The target is a D-isomer specific 2-hydroxyacid dehydrogenase catalytic domain-containing protein, or possibly one domain of it: MTKILANDGISNSGIAALETAGFEVLTTKVAQEQLTNFINENNIRALLVRSATKVPKEVINACPNLKLIGRGGVGMDNIDVAYAKEKGLYVINTPAASSESVAELVFAHLFSGVR

The starting binder is a 126-residue nanobody: QVQLQESGGGLVAAGGSLRLSCAASGNISNIYMMGWYRQAPGKERELVASISRRGLLVYADSVKGRFTISRDNAKNTVYLAMASLKPEDTAVYYCAALQIIPDPRRPRRGKQSAYWGQGTQVTVSS

The predicted pose of the binder on its target:
């Protein structure tokens, strides 16, 4: 089952929408210095953040199985978007999306990989 | 089982247009999303466009403004209208249907199933 880490919180309706789409959602608040280890140990395929979690080049490089980074709210200053895209990751922003639309966006992008 | 029949690929000059069709048949209940993915030689398969059961449209950045996905629910068919084609659009285009079936052991989660067409070649000459 494909695992998603929502590191900066997610609504109950967001969890339900992702679970209905067949994802496992982990909501543990993982400290920044442990983020790459947690992602790799749990085989996290998608990382959902808001403003508190940083996703710089170092994190992207350390997490080879990560395929999608999602940013809730406005802005993406905490994510090295250009580098992520260069490395083949999808980067989505969900400031106006409903919980169902977030799940559909995540699913559409992750499905492009081998299944 | 879901069966997908693609049509509409071919050779076209740069700046030209093509329209791909994908008809779904078989056990088509619980199709959550249908879409188009493409694979160029030496590259990974990538999302082109998708349309969910609820009508959410998703486009790859590289095709926004040039490609339009649409659906005819009566025919269980999705279409990809491709305009202003570039040589970079050359690839095998695959139709995909993403099905989520309720799992009796996990009533809050569905079982994901993926179905792919055989692919249709689109070649854009310069």
């Amino acid at each position: 089952m494909t695992k998603i880490l929502a590191n900066d919180g997610i609504s109950n309706s967001g969890i339900a929408a992702l679970e209905t789409a067949g994802f496992e959602v982990l909501t543990t608040k993982v400290a920044q210095e442990q983020l790459t280890n947690f992602i790799n140990e749990n085989n996290i395929r998608a990382l959902l953040v808001r403003s508190a979690t940083k996703v710089p080049k170092e994190v992207i490089n350390a997490c080879p199985n990560l395929k999608l980074i999602g940013r809730g709210g406005v802005g993406m200053d905490n994510i090295d978007v250009a580098y992520a895209k260069e490395k083949g990751l999808y980067v989505i922003n969900t400031p106006a999306a409903s919980s169902e639309s977030v799940a559909e966006l995540v699913f559409a992008h992750l499905f492009s990989g081998v299944r | 089982q879901v069966q997908l029949q693609e049509s509409g690929g071919g050779l076209v000059a740069a700046g030209g247009s093509l329209r791909l069709s994908c008809a779904a048949s078989g056990n088509i209940s619980n199709i959550y999303m249908m879409g188009w993915y493409r694979q160029a030689p030496g590259k990974e398969r990538e999302l082109v466009a998708s349309i969910s059961r609820r009508g959410l449209l998703v486009y790859a950045d590289s095709v926004k403004g040039r490609f339009t996905i649409s659906r005819d629910n009566a025919k269980n068919t999705v279409y990809l209208a491709m305009a202003s084609l570039k040589p970079e659009d050359t690839a095998v285009y695959y139709c995909a249907a993403l099905q989520i079936i309720p799992d009796p052991r996990r009533p809050r989660r569905g079982k994901q199933s993926a179905y792919w067409g055989q692919g249709t070649q689109v070649t854009v000459s310069s």

The site is largely helical. The target's stretch from Glu100 to Ser112 meets the binder's framework and all three CDR loops, presenting acidic Glu104 beside hydrophobic Leu105, Phe107, Ala108 and Phe111. CDR3 also reaches a second patch, from target Glu19 to Gly22, while acidic framework residues pair with target Lys67 and Lys85. Numbering runs sequentially along each chain and follows no antibody scheme.

All structures and binding changes here come from computational modelling, and none is measured. Each mutant is compared with the baseline, the best design up to that point.

## Ser50Glu and Ser113Asn

Following replacement of the binder's serine 50 with glutamate and serine 113 with asparagine, the complex is predicted to be much less stable. Ser50 in CDR2 only grazes target Ala108, and Ser113 in CDR3 makes no lasting contact. The mutant cannot be placed reliably. A charge beside Ala108 may be costly, but the two replacements are not separated.

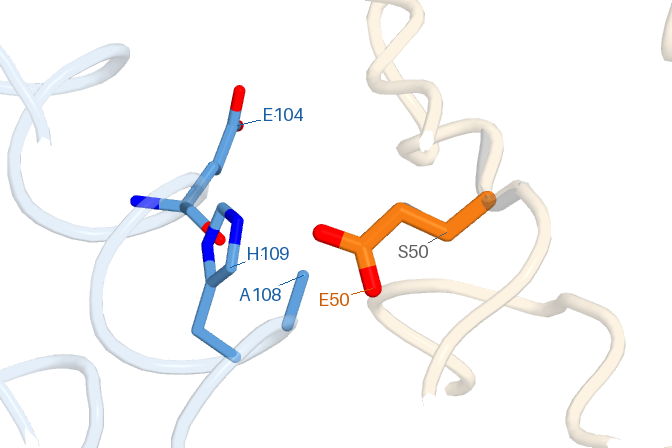
Serine 50 to glutamate, overlaid on the baseline pose near target Glu104, Ala108 and His109, with the old side chain gray, the new one orange and target residues blue. These views use one predicted model apiece and draw its polar contacts as dashes; the description keeps to bonds found in a majority of the models.

## Gln112His

The predicted effect of changing glutamine 112 to histidine is positive. The CDR3 glutamine hydrogen-bonds to the backbone of target Ala21 and rests against Gly22 and Phe107. Histidine instead bonds to the backbone of Thr20 and Gly22 and lies against Ala21 and Gly22, while binder Arg108 gains packing with target Glu19. The rigid polar ring seems well matched to this exposed backbone. His112 joins the baseline.

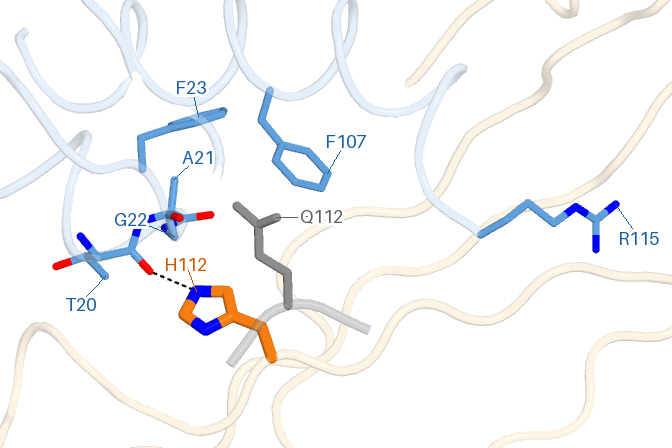
Glutamine 112 to histidine beside target Thr20, Ala21, Gly22 and Phe107.

## Arg54His

In the arginine 54 to histidine mutant, modelled recognition of the target is poorer than in the baseline. From CDR2, Arg54 lies along target Glu100 and Glu104, hydrogen-bonds to Ser101 and forms a salt bridge with Glu104. Histidine still touches Glu100 but offers Glu104 only a hydrogen bond, and the Ser101 bond disappears. A shorter, mostly neutral side chain probably serves this acidic patch less well.

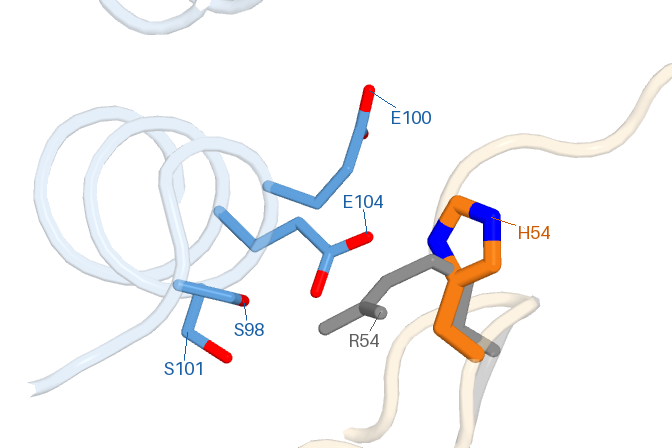
Arginine 54 to histidine beside target Glu100, Ser101 and Glu104.

## Leu56Asp and Pro107Ala

For the binder carrying leucine 56 to aspartate and proline 107 to alanine, predicted association is strongly disfavored relative to the baseline. Leu56 in CDR2 covers target Ser101 and Glu104, whereas Pro107 in CDR3 just brushes Thr20. No dependable pose emerges. Aspartate might be repelled by Glu104, and losing proline might loosen the loop; either could contribute.

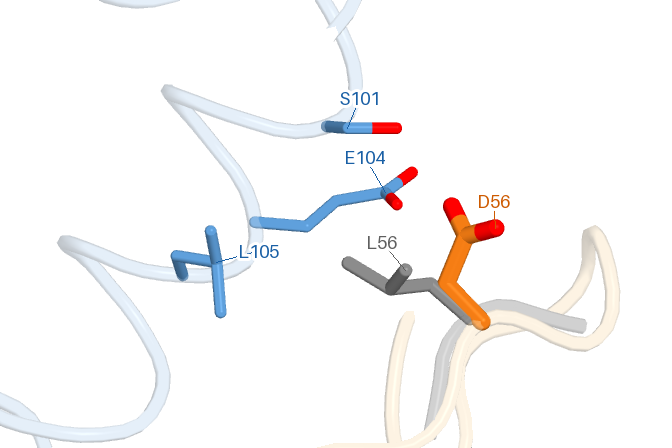
Leucine 56 to aspartate, overlaid on the baseline pose near target Ser101, Glu104 and Leu105.

## Tyr32Phe

With tyrosine 32 changed to phenylalanine, the computed complex is less stable. Tyr32 in CDR1 touches both target Ala21 and Glu104, but phenylalanine keeps only Glu104. The hydroxyl makes no evident hydrogen bond, so its value may lie in the extra reach across the site.

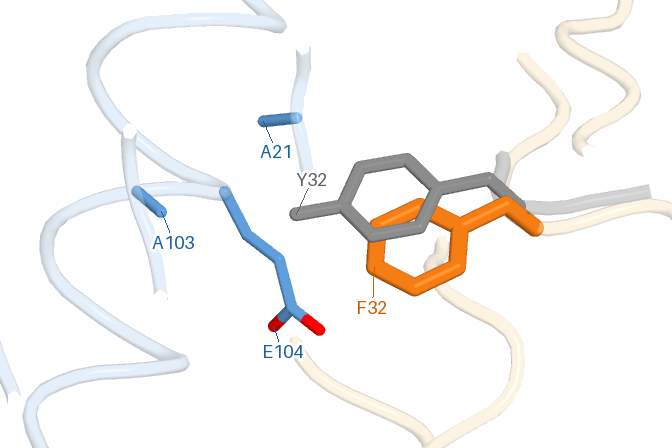
Tyrosine 32 to phenylalanine beside target Ala21, Ala103 and Glu104.

## Arg54Gln

Changing arginine 54 to glutamine has a strongly negative effect on predicted binding. The mutant's position on the target is uncertain, leaving no new contacts to interpret. Glutamine can donate hydrogen bonds but cannot reproduce the salt bridge to target Glu104. As with histidine, polarity alone appears insufficient.

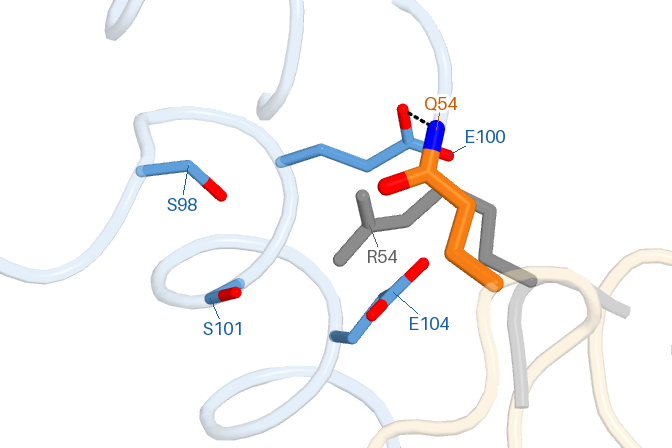
Arginine 54 to glutamine beside target Glu100, Ser101 and Glu104.

## Ile100Leu

In the isoleucine 100 to leucine mutant, predicted recognition is far poorer than in the baseline. Binder Ile100 only skims target Thr20 and Ala21, yet its isomer yields no trustworthy pose. The contacts do not explain so large a loss, though isoleucine's particular shape may help organize CDR3.

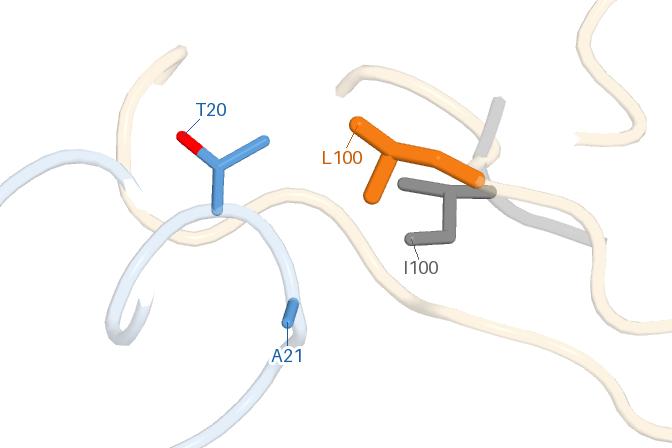
Isoleucine 100 to leucine beside target Thr20 and Ala21.

## Tyr32Arg

For the binder carrying tyrosine 32 to arginine, modelled association is heavily disfavored. Arginine gives up the ring's contacts with target Ala21 and Glu104 and merely grazes Thr20. Elsewhere, binder Arg54, Leu98 and Arg108 lose packing against target Glu104, Phe111 and Glu19, respectively.

New polar links do not compensate: binder Arg54 pairs with target Glu100, and binder Arg45 and Arg108 make backbone hydrogen bonds with target Ser112 and Thr20. Tyrosine's fit appears to matter more here than a charge complementary to Glu104.

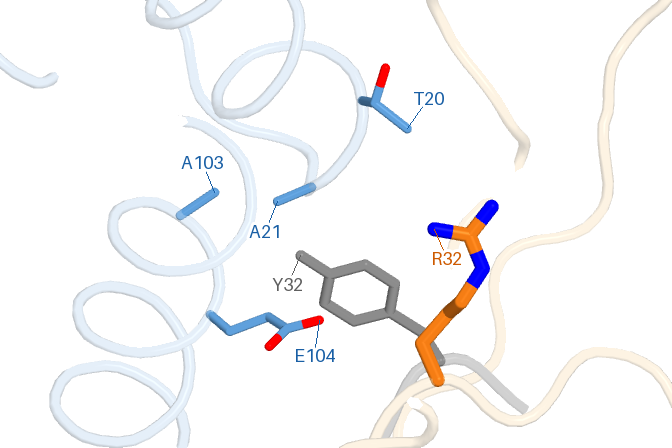
Tyrosine 32 to arginine beside target Thr20, Ala21 and Glu104.

## Ser52Ala and Ala114Glu

After the replacements serine 52 to alanine and alanine 114 to glutamate, the complex is predicted to be more stable. In CDR2, Ala52 stays against target Glu104 without serine's hydrogen bond. In CDR3, Glu114 keeps alanine's contact with target Phe111, while binder Met33 loses touch with target Phe107. These contacts give no clear reason for the gain, and neither replacement can take sole credit. Both enter the baseline.

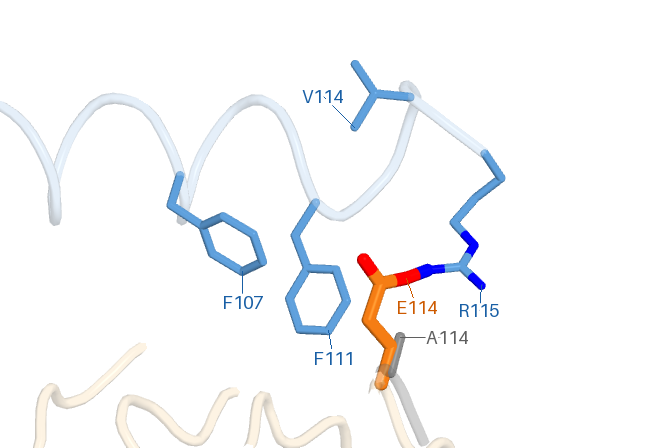
Alanine 114 to glutamate beside target Phe107, Phe111 and Arg115.

## Leu98Glu and Arg108Val

The computed effect on binding of leucine 98 to glutamate together with arginine 108 to valine is strongly negative. Both lie in CDR3: Leu98 nestles against target Phe107 and Phe111, and Arg108 runs along Ala16 and Glu19, forming a salt bridge with the latter. The mutant has no reliable placement. Putting a charge against aromatic rings and removing an ion pair are both plausible costs.

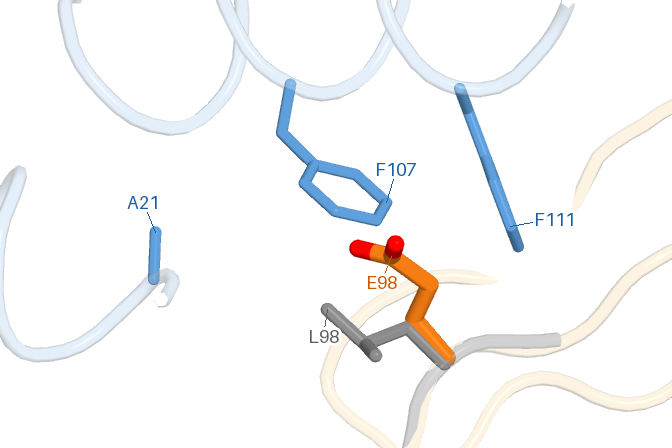
Leucine 98 to glutamate, overlaid on the baseline pose near target Ala21, Phe107 and Phe111.

## Met33Ile and Ile100Val

In the mutant combining methionine 33 to isoleucine with isoleucine 100 to valine, predicted recognition falls below the baseline. Met33 in CDR1 contacts target Glu104 and Ala108, whereas isoleucine meets Phe107. Val100 still brushes Thr20 but no longer Ala21. Binder Leu98 also loses target Phe111, and His112 loses Ala21. This thinner packing may explain the decline, which cannot be assigned to either replacement.

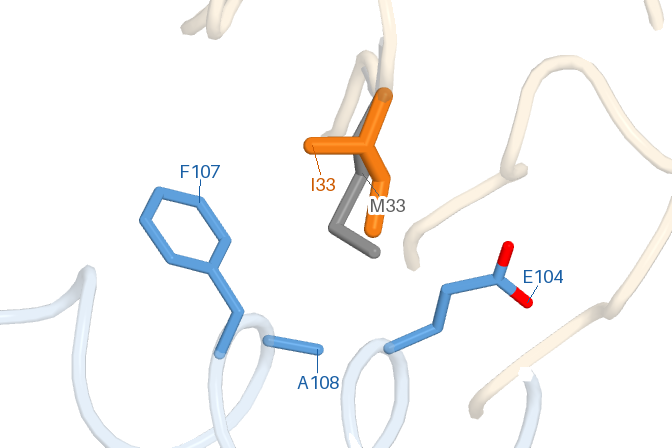
Methionine 33 to isoleucine beside target Glu104, Phe107 and Ala108.

## Arg54Ile and Leu98Trp

For the binder carrying arginine 54 to isoleucine and leucine 98 to tryptophan, association is predicted to be far less favorable than for the baseline. No convincing pose is found. Isoleucine cannot form the salt bridge to target Glu104, consistent with the other losses at position 54. Tryptophan may also crowd target Phe107 and Phe111, but its share is unknown.

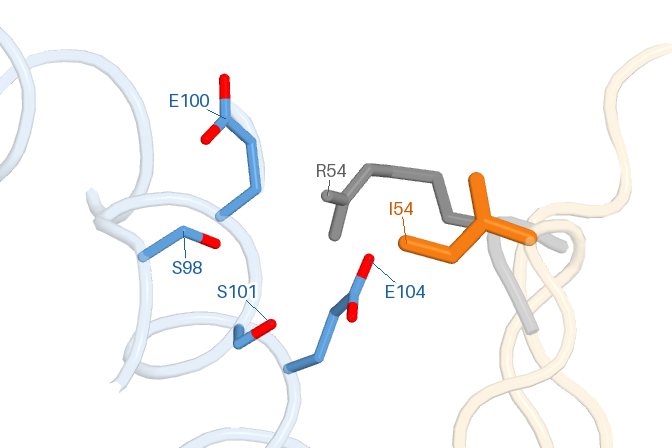
Arginine 54 to isoleucine, overlaid on the baseline pose near target Glu100, Ser101 and Glu104.

## Val58Phe and Glu114Phe

Following replacement of both valine 58 and glutamate 114 with phenylalanine, the modelled complex is much less stable. Val58 in CDR2 fits against target Leu105 and Ala108, and Glu114 against Phe111. The mutant's binding geometry is unresolved. Although these surfaces are hydrophobic, one or both may lack room for a ring.

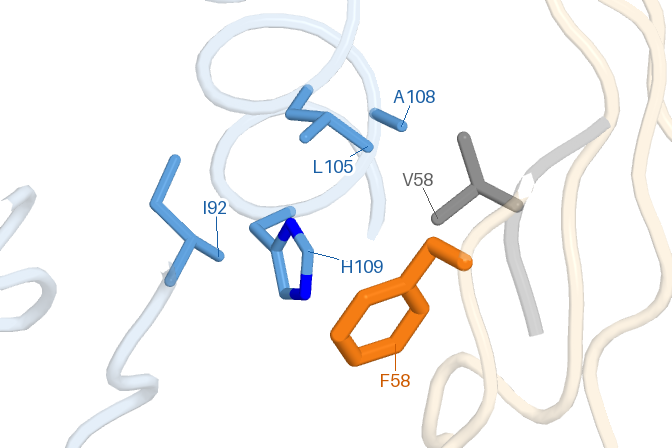
Valine 58 to phenylalanine beside target Leu105, Ala108 and His109.

## Arg108Val

The effect of arginine 108 to valine alone on predicted binding is negative. Valine loses the salt bridge to target Glu19 and the packing along Ala16 and Glu19, making a backbone hydrogen bond with Thr20 instead. Binder Met33 and Arg109 gain contact with target Phe107 and Met1, respectively, without making up the difference. The loss is milder than when Glu98 accompanies it, suggesting that glutamate adds a penalty there.

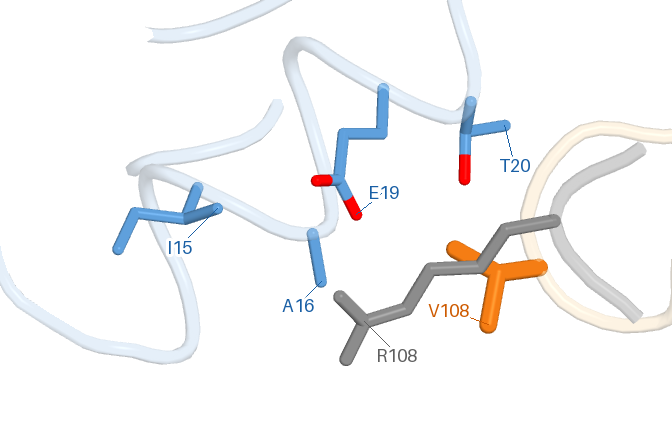
Arginine 108 to valine beside target Ala16, Glu19 and Thr20.

## Met33Ala

In the methionine 33 to alanine mutant, computed recognition is improved over the baseline. Alanine trades methionine's contacts with target Glu104 and Ala108 for Phe107. Neighboring binder Tyr32 now reaches Phe107 too, although His112 loses its contact with target Ala21. Isoleucine also touches Phe107 without recruiting Tyr32, so the benefit may come from a small side chain letting CDR1 settle closer. Ala33 is carried forward.

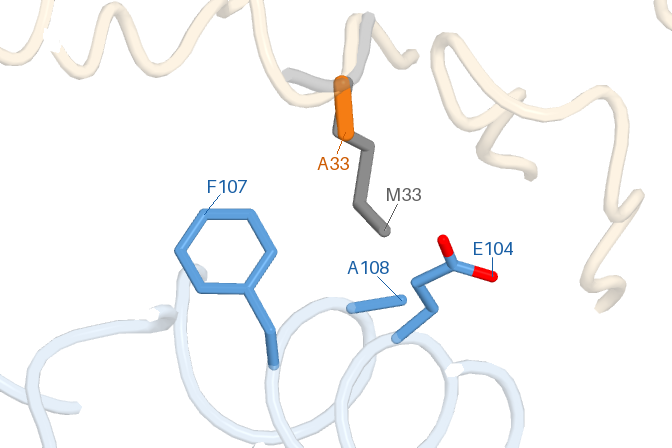
Methionine 33 to alanine beside target Glu104, Phe107 and Ala108.

## Ala33Val and Arg109Lys

For the binder carrying alanine 33 to valine and arginine 109 to lysine, predicted association is disfavored relative to the baseline. Val33 still meets target Phe107, but Tyr32 no longer does. In CDR3, arginine's glancing contact with target Met1 gives way to a lysine with no consistent partner. The result fits a preference for little bulk at position 33, though lysine may contribute.

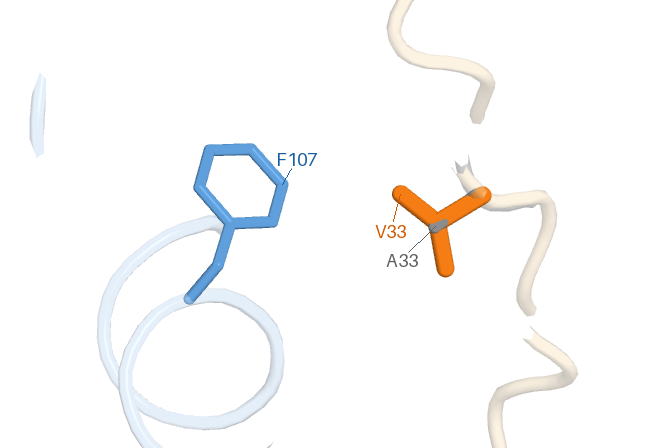
Alanine 33 to valine beside target Phe107.

## Arg108Phe

Once arginine 108 is changed to phenylalanine, the complex is expected to be much less stable. The mutant gives no credible pose. Like valine, phenylalanine cannot pair with target Glu19, and its rigid ring may additionally fit poorly where the flexible arginine follows the helix.

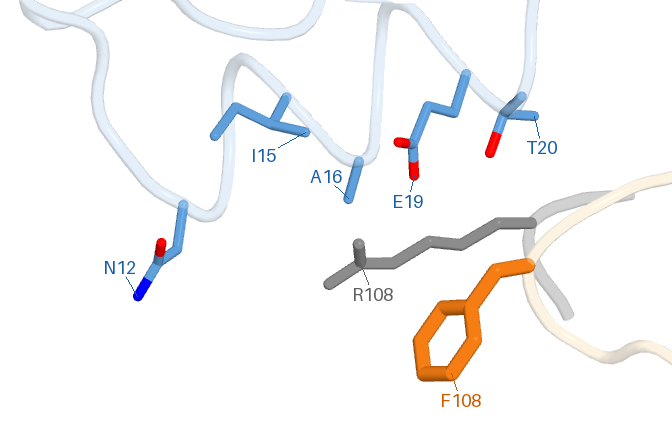
Arginine 108 to phenylalanine beside target Ala16, Glu19 and Thr20.

## The resulting design

The best design overall combines Ala33, Ala52, His112 and Glu114: QVQLQESGGGLVAAGGSLRLSCAASGNISNIYAMGWYRQAPGKERELVASIARRGLLVYADSVKGRFTISRDNAKNTVYLAMASLKPEDTAVYYCAALQIIPDPRRPRRGKHSEYWGQGTQVTVSS

It is predicted to bind far better than the starting nanobody, with a confidently modelled interface. In this complex, binder Glu114 also forms a salt bridge with target Arg115, a possible benefit that is not tested in isolation.

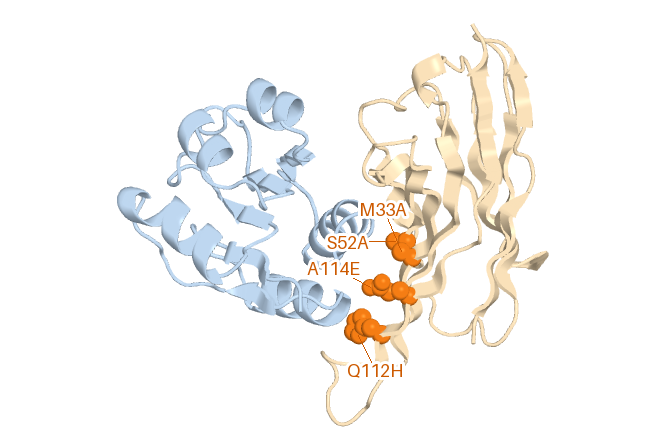
The final complex, with the target pale blue, the binder pale orange and side chains that differ from the start as orange spheres.

## What this target wants

The predictions favor long, positive side chains at binder positions 54 and 108, where arginines pair with target Glu104 and Glu19. They favor tyrosine at 32 with a small alanine at 33, both meeting target Phe107, and histidine at 112 to hydrogen-bond with the backbone of target Thr20 and Gly22. Ala52 and Glu114 are supported as a pair.

Moderately sized hydrophobic residues cover the central helix: binder Leu56 and Val58 around target Leu105, and Leu98 at Phe107. Binder Tyr37, Ala96 and Trp116 surround target Phe111, Leu47 meets Tyr90, Ala108 and His109, and Glu44 and Asp61 pair with Lys67 and Lys85. These six positions are never varied, so their importance rests on modelled contacts alone.

The predictions argue against neutralizing either arginine, replacing Tyr32, or changing Ile100 to leucine despite its light contact. On weaker evidence from paired replacements, they also discourage acids at 50, 56 and 98, branched side chains at 33, and large aromatic rings at 58, 98 and 114.